Mutational analysis of a minibinder against the co-chaperone EscG

The starting design was a 91-residue helical minibinder, modeled with its first helix lying against the helices of an EscG/YscG/SsaH family type III secretion needle protein co-chaperone from Enterobacteriaceae. All structures and changes in binding were computed, and none was checked by experiment.

Target sequence: MVNDVSANKILVWAAVAAANHKLPKYAESILNVLPQIIPDKKDIAHLEFIILYGLNRKNDAVKALEDFMDDETSQLLCSLVHENNRSWTLMF

Starting design: SEIEVLFLGAAGMIIVKDPNMSSEKKVRVLGVIIRAMKKHVDEDDAEALRNFISILEEVLAEVDEDDELVRRAIKREIAEAKRLLEKVEAS

The two are predicted to dock like this:
Amino acid sequence: MVNDVSANKILVWAAVAAANHKLPKYAESILNVLPQIIPDKKDIAHLEFIILYGLNRKNDAVKALEDFMDDETSQLLCSLVHENNRSWTLMF
Amino acid sequence: SEIEVLFLGAAGMIIVKDPNMSSEKKVRVLGVIIRAMKKHVDEDDAEALRNFISILEEVLAEVDEDDELVRRAIKREIAEAKRLLEKVEAS
């Protein structure tokens, strides 16, 4: 990854804004270009989850993370779909 | 890493807008997300703390103005991070 954290932030917030404001075509366009912008496959998967979850495509979101389930962040994100409230409560 | 904080912040912005999640559940989920964000924030790095605060303020901006439970929870986290930043900048 080139060292432009601000460009990544703009991309992520644009995707979130599109998902939150029911602009699925723009959110899907962002999904399609992620491999060209983000070199780390795990980072791509995390962002794909976030966008798909925001589009209410929760099963597709979990599928995006299937190869990275050893990762703590991936486990946390997937728990948003399954709503494992007992596990979350014990973590607090 | 900074990108992990950004992704977790984005998840927070999506969660606060979820129409099917109660305010109480939003607070619990945000607590887990913010705890995970903190694992990636060096509390001795002023720039990292500023970035963390900025992301939390953006999450707060997405919360319904009338949702005092969620707003209070996020404001508490912002206040804590600002206190840490003040300590770092004073040293």

Binder helix 1 laid L6, F7, A10, M13 and I14 along a largely nonpolar target surface that included V12, W13, V16, I50 and Y53. Helix 2 lay near target L76 and formed salt bridges with target E72 and E83, while helix 3 met target W13. Each mutant was compared with the baseline, the best design up to that point, and its mutations were carried forward only where stated.

Should K17H be adopted, the prediction ran, the target would be held about equally tightly. Lysine and histidine both rested against target N20 from the end of helix 1, and the loss of a contact between binder F7 and target I50 had little apparent cost.

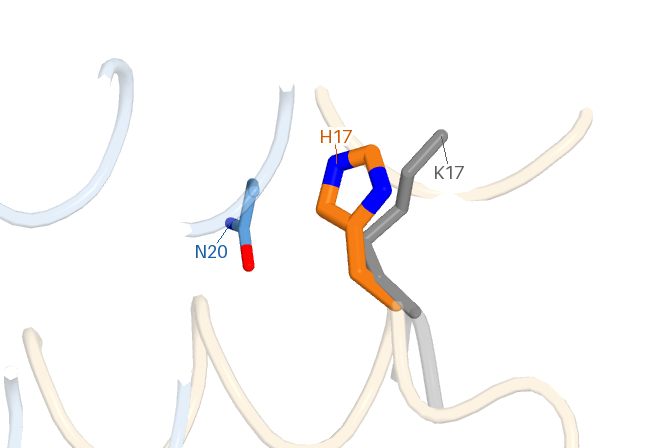
K17H beside target N20, with the old side chain in gray, the new one in orange and the target in blue. Only one of the repeated predictions is pictured each time, with dashes for its possible hydrogen bonds; only those that persist from model to model count as bonds in the text.

The short version for A10I: predicted binding was much worse. The helix 1 alanine had sat against target I50, and isoleucine could not be placed reliably. A larger, branched side chain probably did not fit where the helix approached the target so closely.

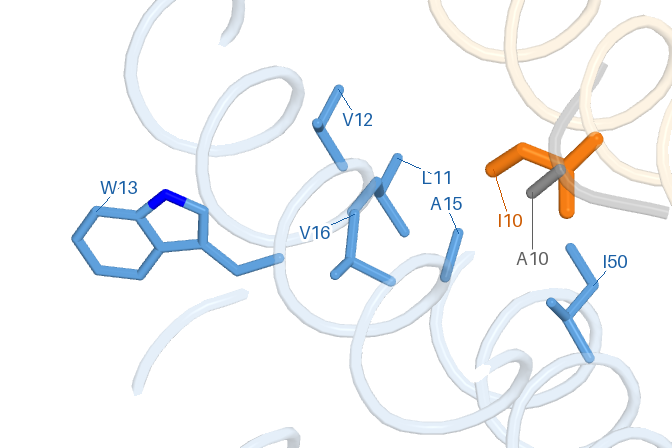
A10I among target V12, W13, V16 and I50.

When I33F was modeled, it appeared to enhance binding greatly. The helix 2 isoleucine had only grazed target L76, whereas phenylalanine lay against target L76, L77 and L80, presumably covering a hydrophobic patch that had been underused. Elsewhere, binder E62 gained a hydrogen bond to target H21, and binder I15 parted from target Y53. This mutant became the baseline.

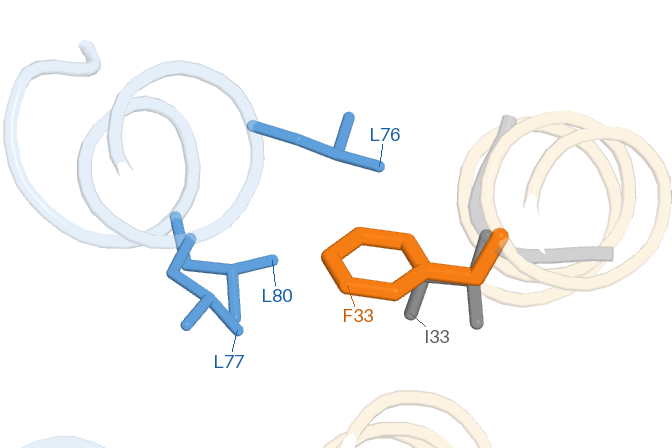
I33F with target L76, L77 and L80.

In silico, the affinity of E58D was on par with the baseline. The helix 3 glutamate had leaned on target W13. Aspartate kept that contact and added a hydrogen bond to the same residue and a salt bridge with target K9, while binder A10 lost touch with target W13. The new polar bonds may have done little more than replace bonds to water.

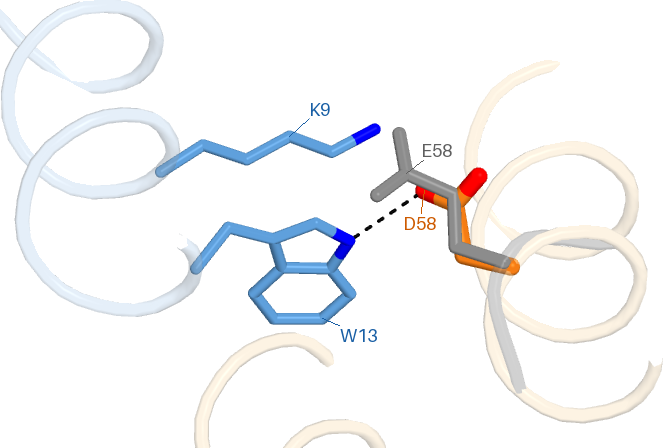
E58D with target K9 and W13.

With F33Y/E62S adopted, the target was expected to be held more weakly. Tyrosine kept the leucine contacts, reached target W88 and hydrogen-bonded to the backbone of target L76 and L77. In helix 3, serine gave up the glutamate's hydrogen bonds to target N20 and H21. Either that loss or the cost of burying a hydroxyl could have been responsible.

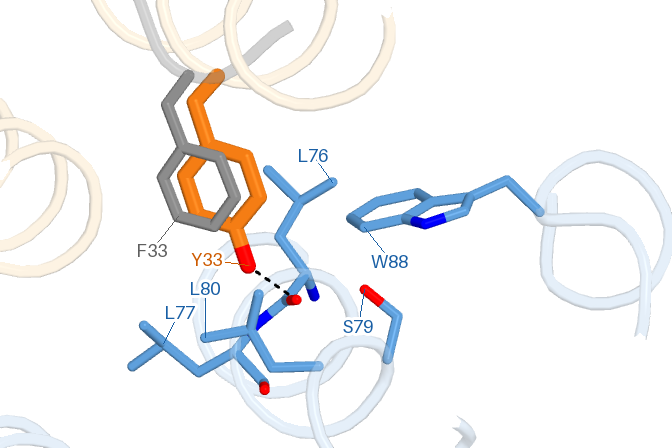
F33Y with target L76, L77, L80 and W88.

For M13Y/E58Y, the short version was that binding was predicted to be far worse. Binder M13 had contacted target W13 and V16 and made a backbone hydrogen bond to target N20, but tyrosine retained only V16. Binder Y58 still met target W13, while binder I14 lost target V16 and G54. Together, the bulky rings may have pushed helix 1 out of place.

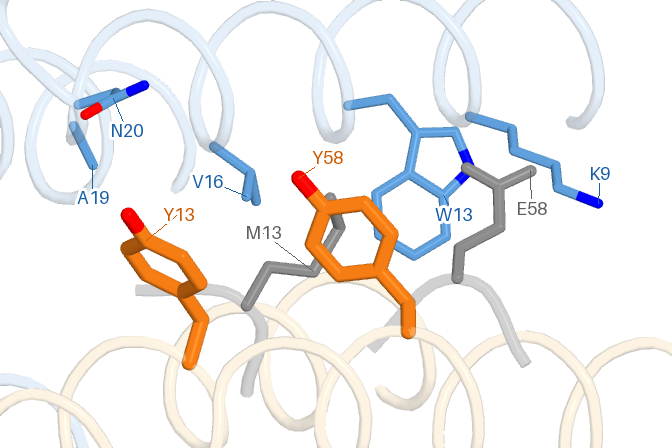
M13Y and E58Y with target K9, W13, V16 and N20.

As modeled, L6D/S54D appeared to impair binding severely. Binder L6 had nestled among target N8, K9, V12 and W13, whereas aspartate scarcely reached K9 and V12. In helix 3, S54D removed a hydrogen bond to target K9. Placing a charge against nonpolar surface was a plausible cause, although the mutations were not tested separately.

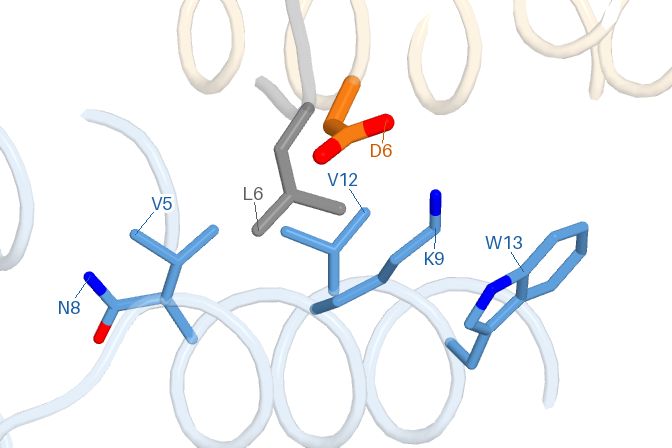
L6D with target N8, K9, V12 and W13.

The computed affinity of A11Y declined sharply relative to the baseline. The helix 1 alanine had lightly brushed target I50 and L77, and tyrosine pressed against both as well as target L80. However, binder F7 lost target H46 and binder A10 lost target I50, suggesting that the ring made its contacts by wedging its neighbors away.

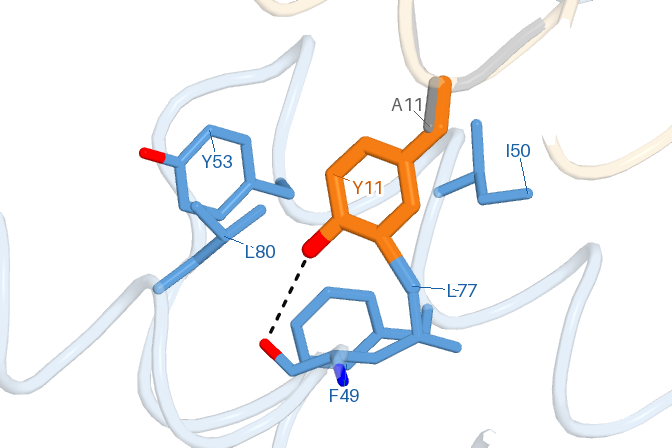
A11Y with target I50, Y53, L77 and L80.

Adopting I3M/E58D was predicted to tighten the hold on the target. Methionine, near the start of helix 1, touched target N8 as isoleucine had, and aspartate added a hydrogen bond to target W13. Binder E62 lost its bond to target H21. Because E58D alone had been neutral, the gain probably came from methionine or from the combination, though the contacts did not show how. Both mutations entered the baseline.

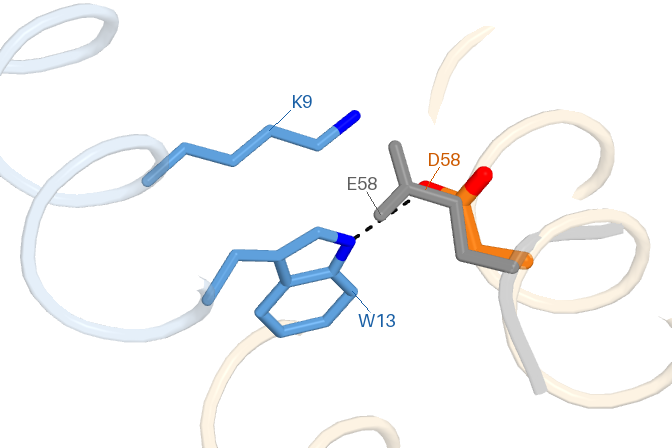
E58D, from the I3M/E58D mutant, with target K9 and W13.

In short, M21L/D58W was expected to bind far worse. The binder's loop methionine had made only glancing contact with target Y53 and L80, and leucine made none that lasted. Tryptophan lay against target K9 and W13 without the aspartate's hydrogen bond, and binder L6 and M13 both lost target W13. The large indole may have disrupted packing around that residue, but its effect was not isolated.

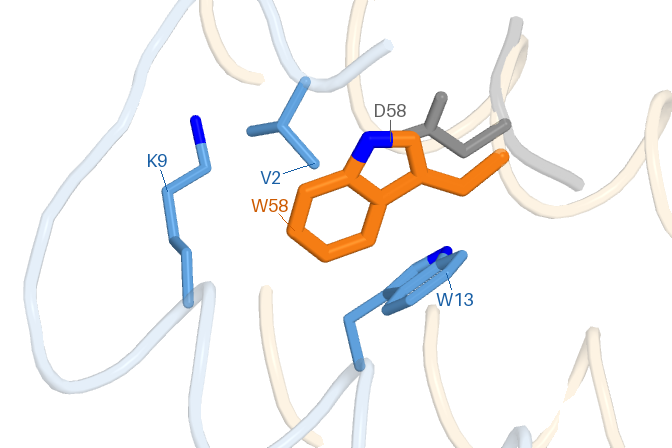
D58W with target V2, K9 and W13.

The next mutation modeled was F7K, and it appeared to enhance binding greatly. The helix 1 phenylalanine had contacted target D43, H46, L47 and I50. Lysine kept all but I50, and added a salt bridge with D43 and a hydrogen bond to H46. Its aliphatic stem and charged tip probably suited this partly acidic site better than a nonpolar ring. Binder E4 also no longer lay near the like charge of target D71. F7K was carried forward.

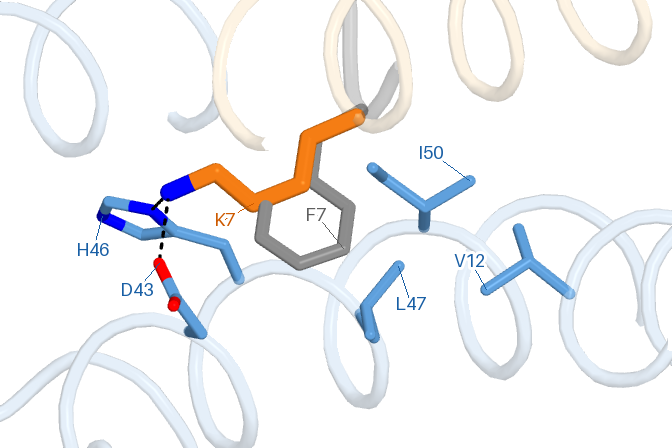
F7K with target D43, H46, L47 and I50.

In silico, V29F roughly matched the baseline in affinity. The helix 2 valine had hardly reached target L80, while phenylalanine met target S79 and L80, and binder V32 gained contact with target L76. The contacts did not explain why this added packing brought no benefit.

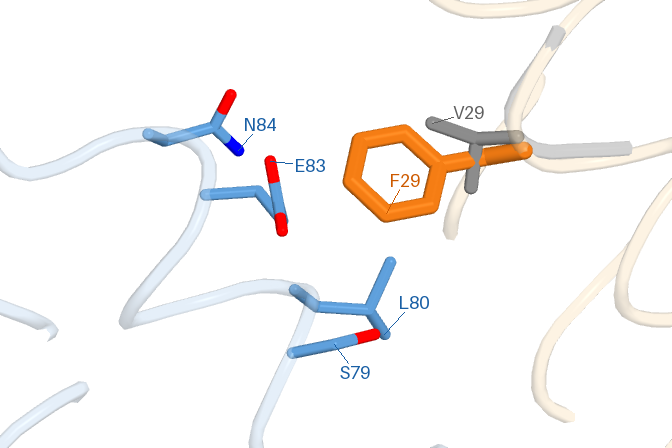
V29F with target S79, L80, E83 and N84.

Were E2I adopted, the target would be held about as tightly, according to the prediction. The glutamate had rested on target V5, and isoleucine found no stable partner, while binder E62 gained a hydrogen bond to target N20. The tip of helix 1 seemed to contribute little.

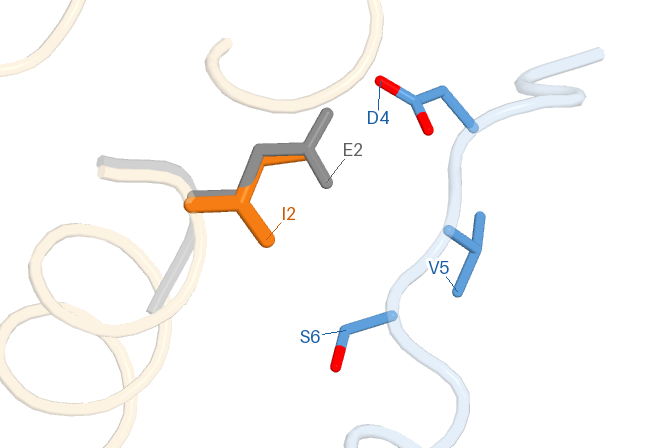
E2I near target D4, V5 and S6.

The short version for I15R/N20G: binding was predicted to be much weaker. In helix 1, arginine preserved the isoleucine's contact with target L80 and both touched and hydrogen-bonded to target Y53, but binder D18 lost its own bond to that tyrosine. Replacing the binder's loop residue N20 removed a faint contact with target K58. Competition for the tyrosine, a charge beside leucine or a more flexible loop could each have contributed.

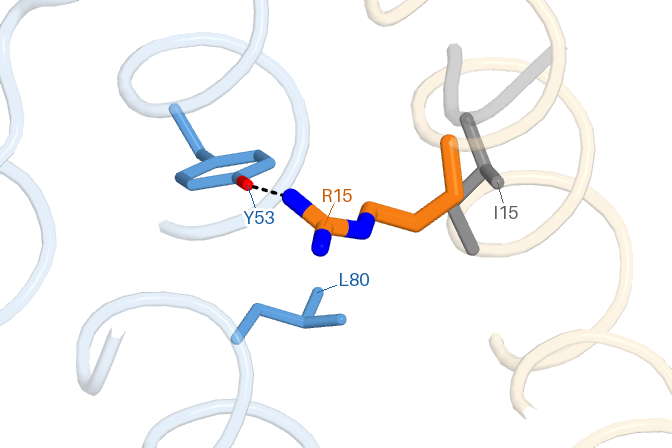
I15R with target Y53 and L80.

As modeled, E47A appeared to leave binding unaffected. Neither side chain at this helix 3 position made lasting contact with the target, consistent with a site outside the interface.

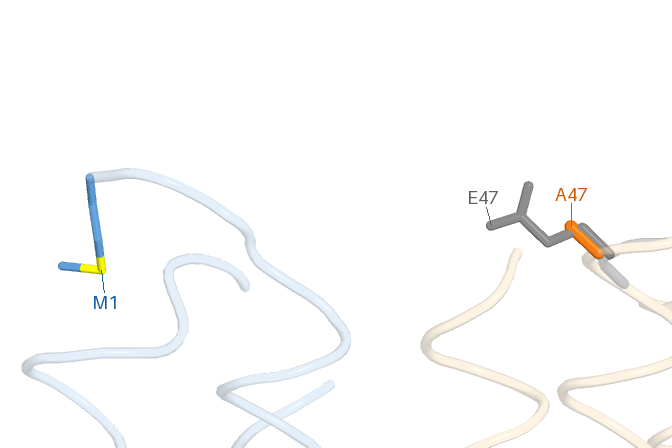
E47A with target M1.

The predicted affinity of D58F declined relative to the baseline. Aspartate had formed a salt bridge with target K9 and had both touched and hydrogen-bonded to target W13, whereas phenylalanine only skimmed W13. This single mutation suggested that an acid suited the site better than a ring, in line with the double mutants carrying tyrosine or tryptophan there.

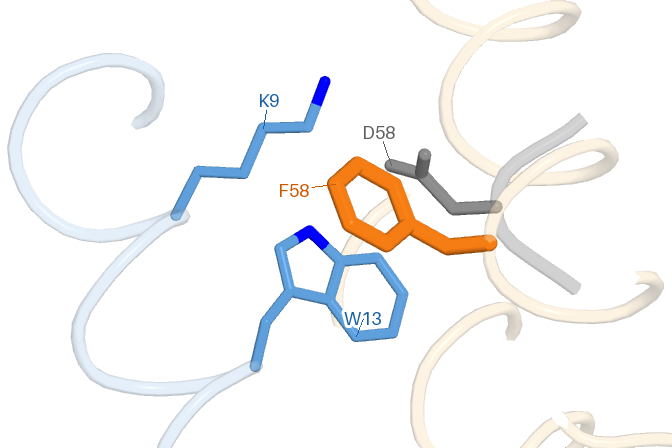
D58F with target K9 and W13.

With E4S in place, the target was expected to be held about equally tightly. The helix 1 glutamate had hydrogen-bonded to target T73 while lying close to the like charge of target D43. Serine engaged neither, so the lost bond and the relieved repulsion may have canceled.

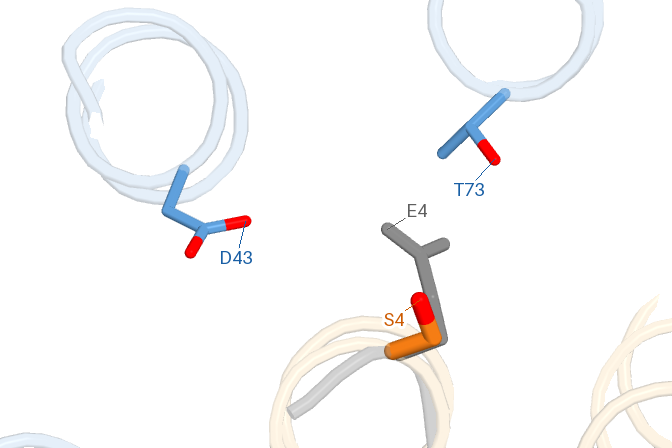
E4S with target D43 and T73.

For E62L, in brief, predicted binding was essentially unchanged. In this baseline the helix 3 glutamate only grazed target N20, and leucine did the same. The glutamate's hydrogen bonds had come and gone among the mutants, as might be expected of a peripheral residue.

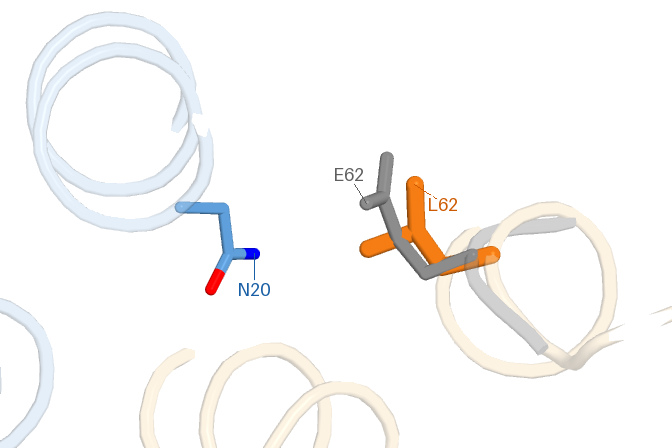
E62L beside target N20.

When V32K/F33H was modeled, binding appeared essentially unaffected. In helix 2, lysine exchanged the valine's contact with target F92 for a slight touch on target L76. Histidine kept target L76 and L80 but lost L77, and binder E62 gained a hydrogen bond to target N20. A compact ring, even a polar one, may have covered enough of the leucine patch, although compensation between the mutations could not be excluded.

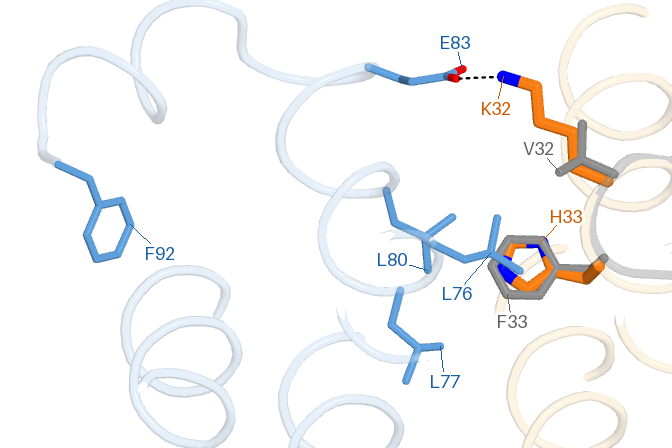
V32K and F33H with target L76, L77, L80 and F92.

The best design overall was I3M/F7K/I33F/E58D. It was predicted to bind far better than the starting design, and its interface was modeled with confidence.

Final design: SEMEVLKLGAAGMIIVKDPNMSSEKKVRVLGVFIRAMKKHVDEDDAEALRNFISILEDVLAEVDEDDELVRRAIKREIAEAKRLLEKVEAS

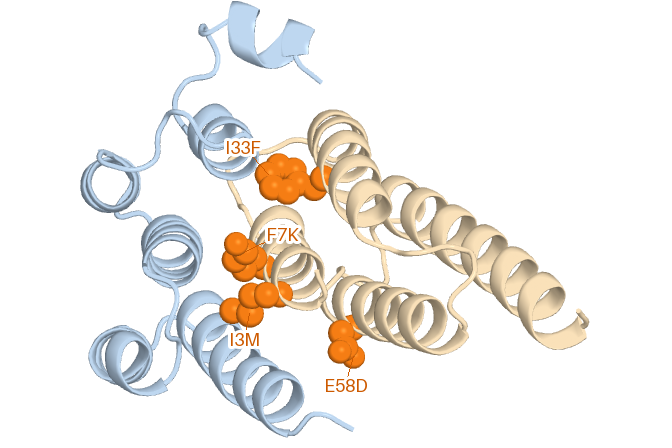
The final complex, with the target in pale blue, the binder in pale orange and the side chains that differ from the start as orange spheres.

Taken together, the predictions favored a closely seated, mostly nonpolar helix 1, with binder L6, M13 and I14 covering the surface around target V12, W13, V16 and Y53, and binder I15 on target L80. Alanine was preferred to the larger residues tried at binder positions 10 and 11. The largest computed gains came from lysine at position 7, facing target D43 and H46, and phenylalanine at position 33, against target L76, L77 and L80. An acidic residue was favored at position 58, beside target K9 and W13. Methionine at position 3, which met target I38 and D43 in the final model, was favorable in combination with E58D. The substitutions at binder positions 2, 4, 17, 29, 47 and 62, each made alone, had little predicted effect.

The predictions argued against bulk at binder positions 10 and 11 and aromatic rings at 58. With less certainty, because the evidence came from double mutants, they also disfavored aspartate at 6, tyrosine at 13 or 33, and arginine at 15. Above all, they disfavored large side chains that gained contacts of their own while their neighbors on helix 1 lost theirs.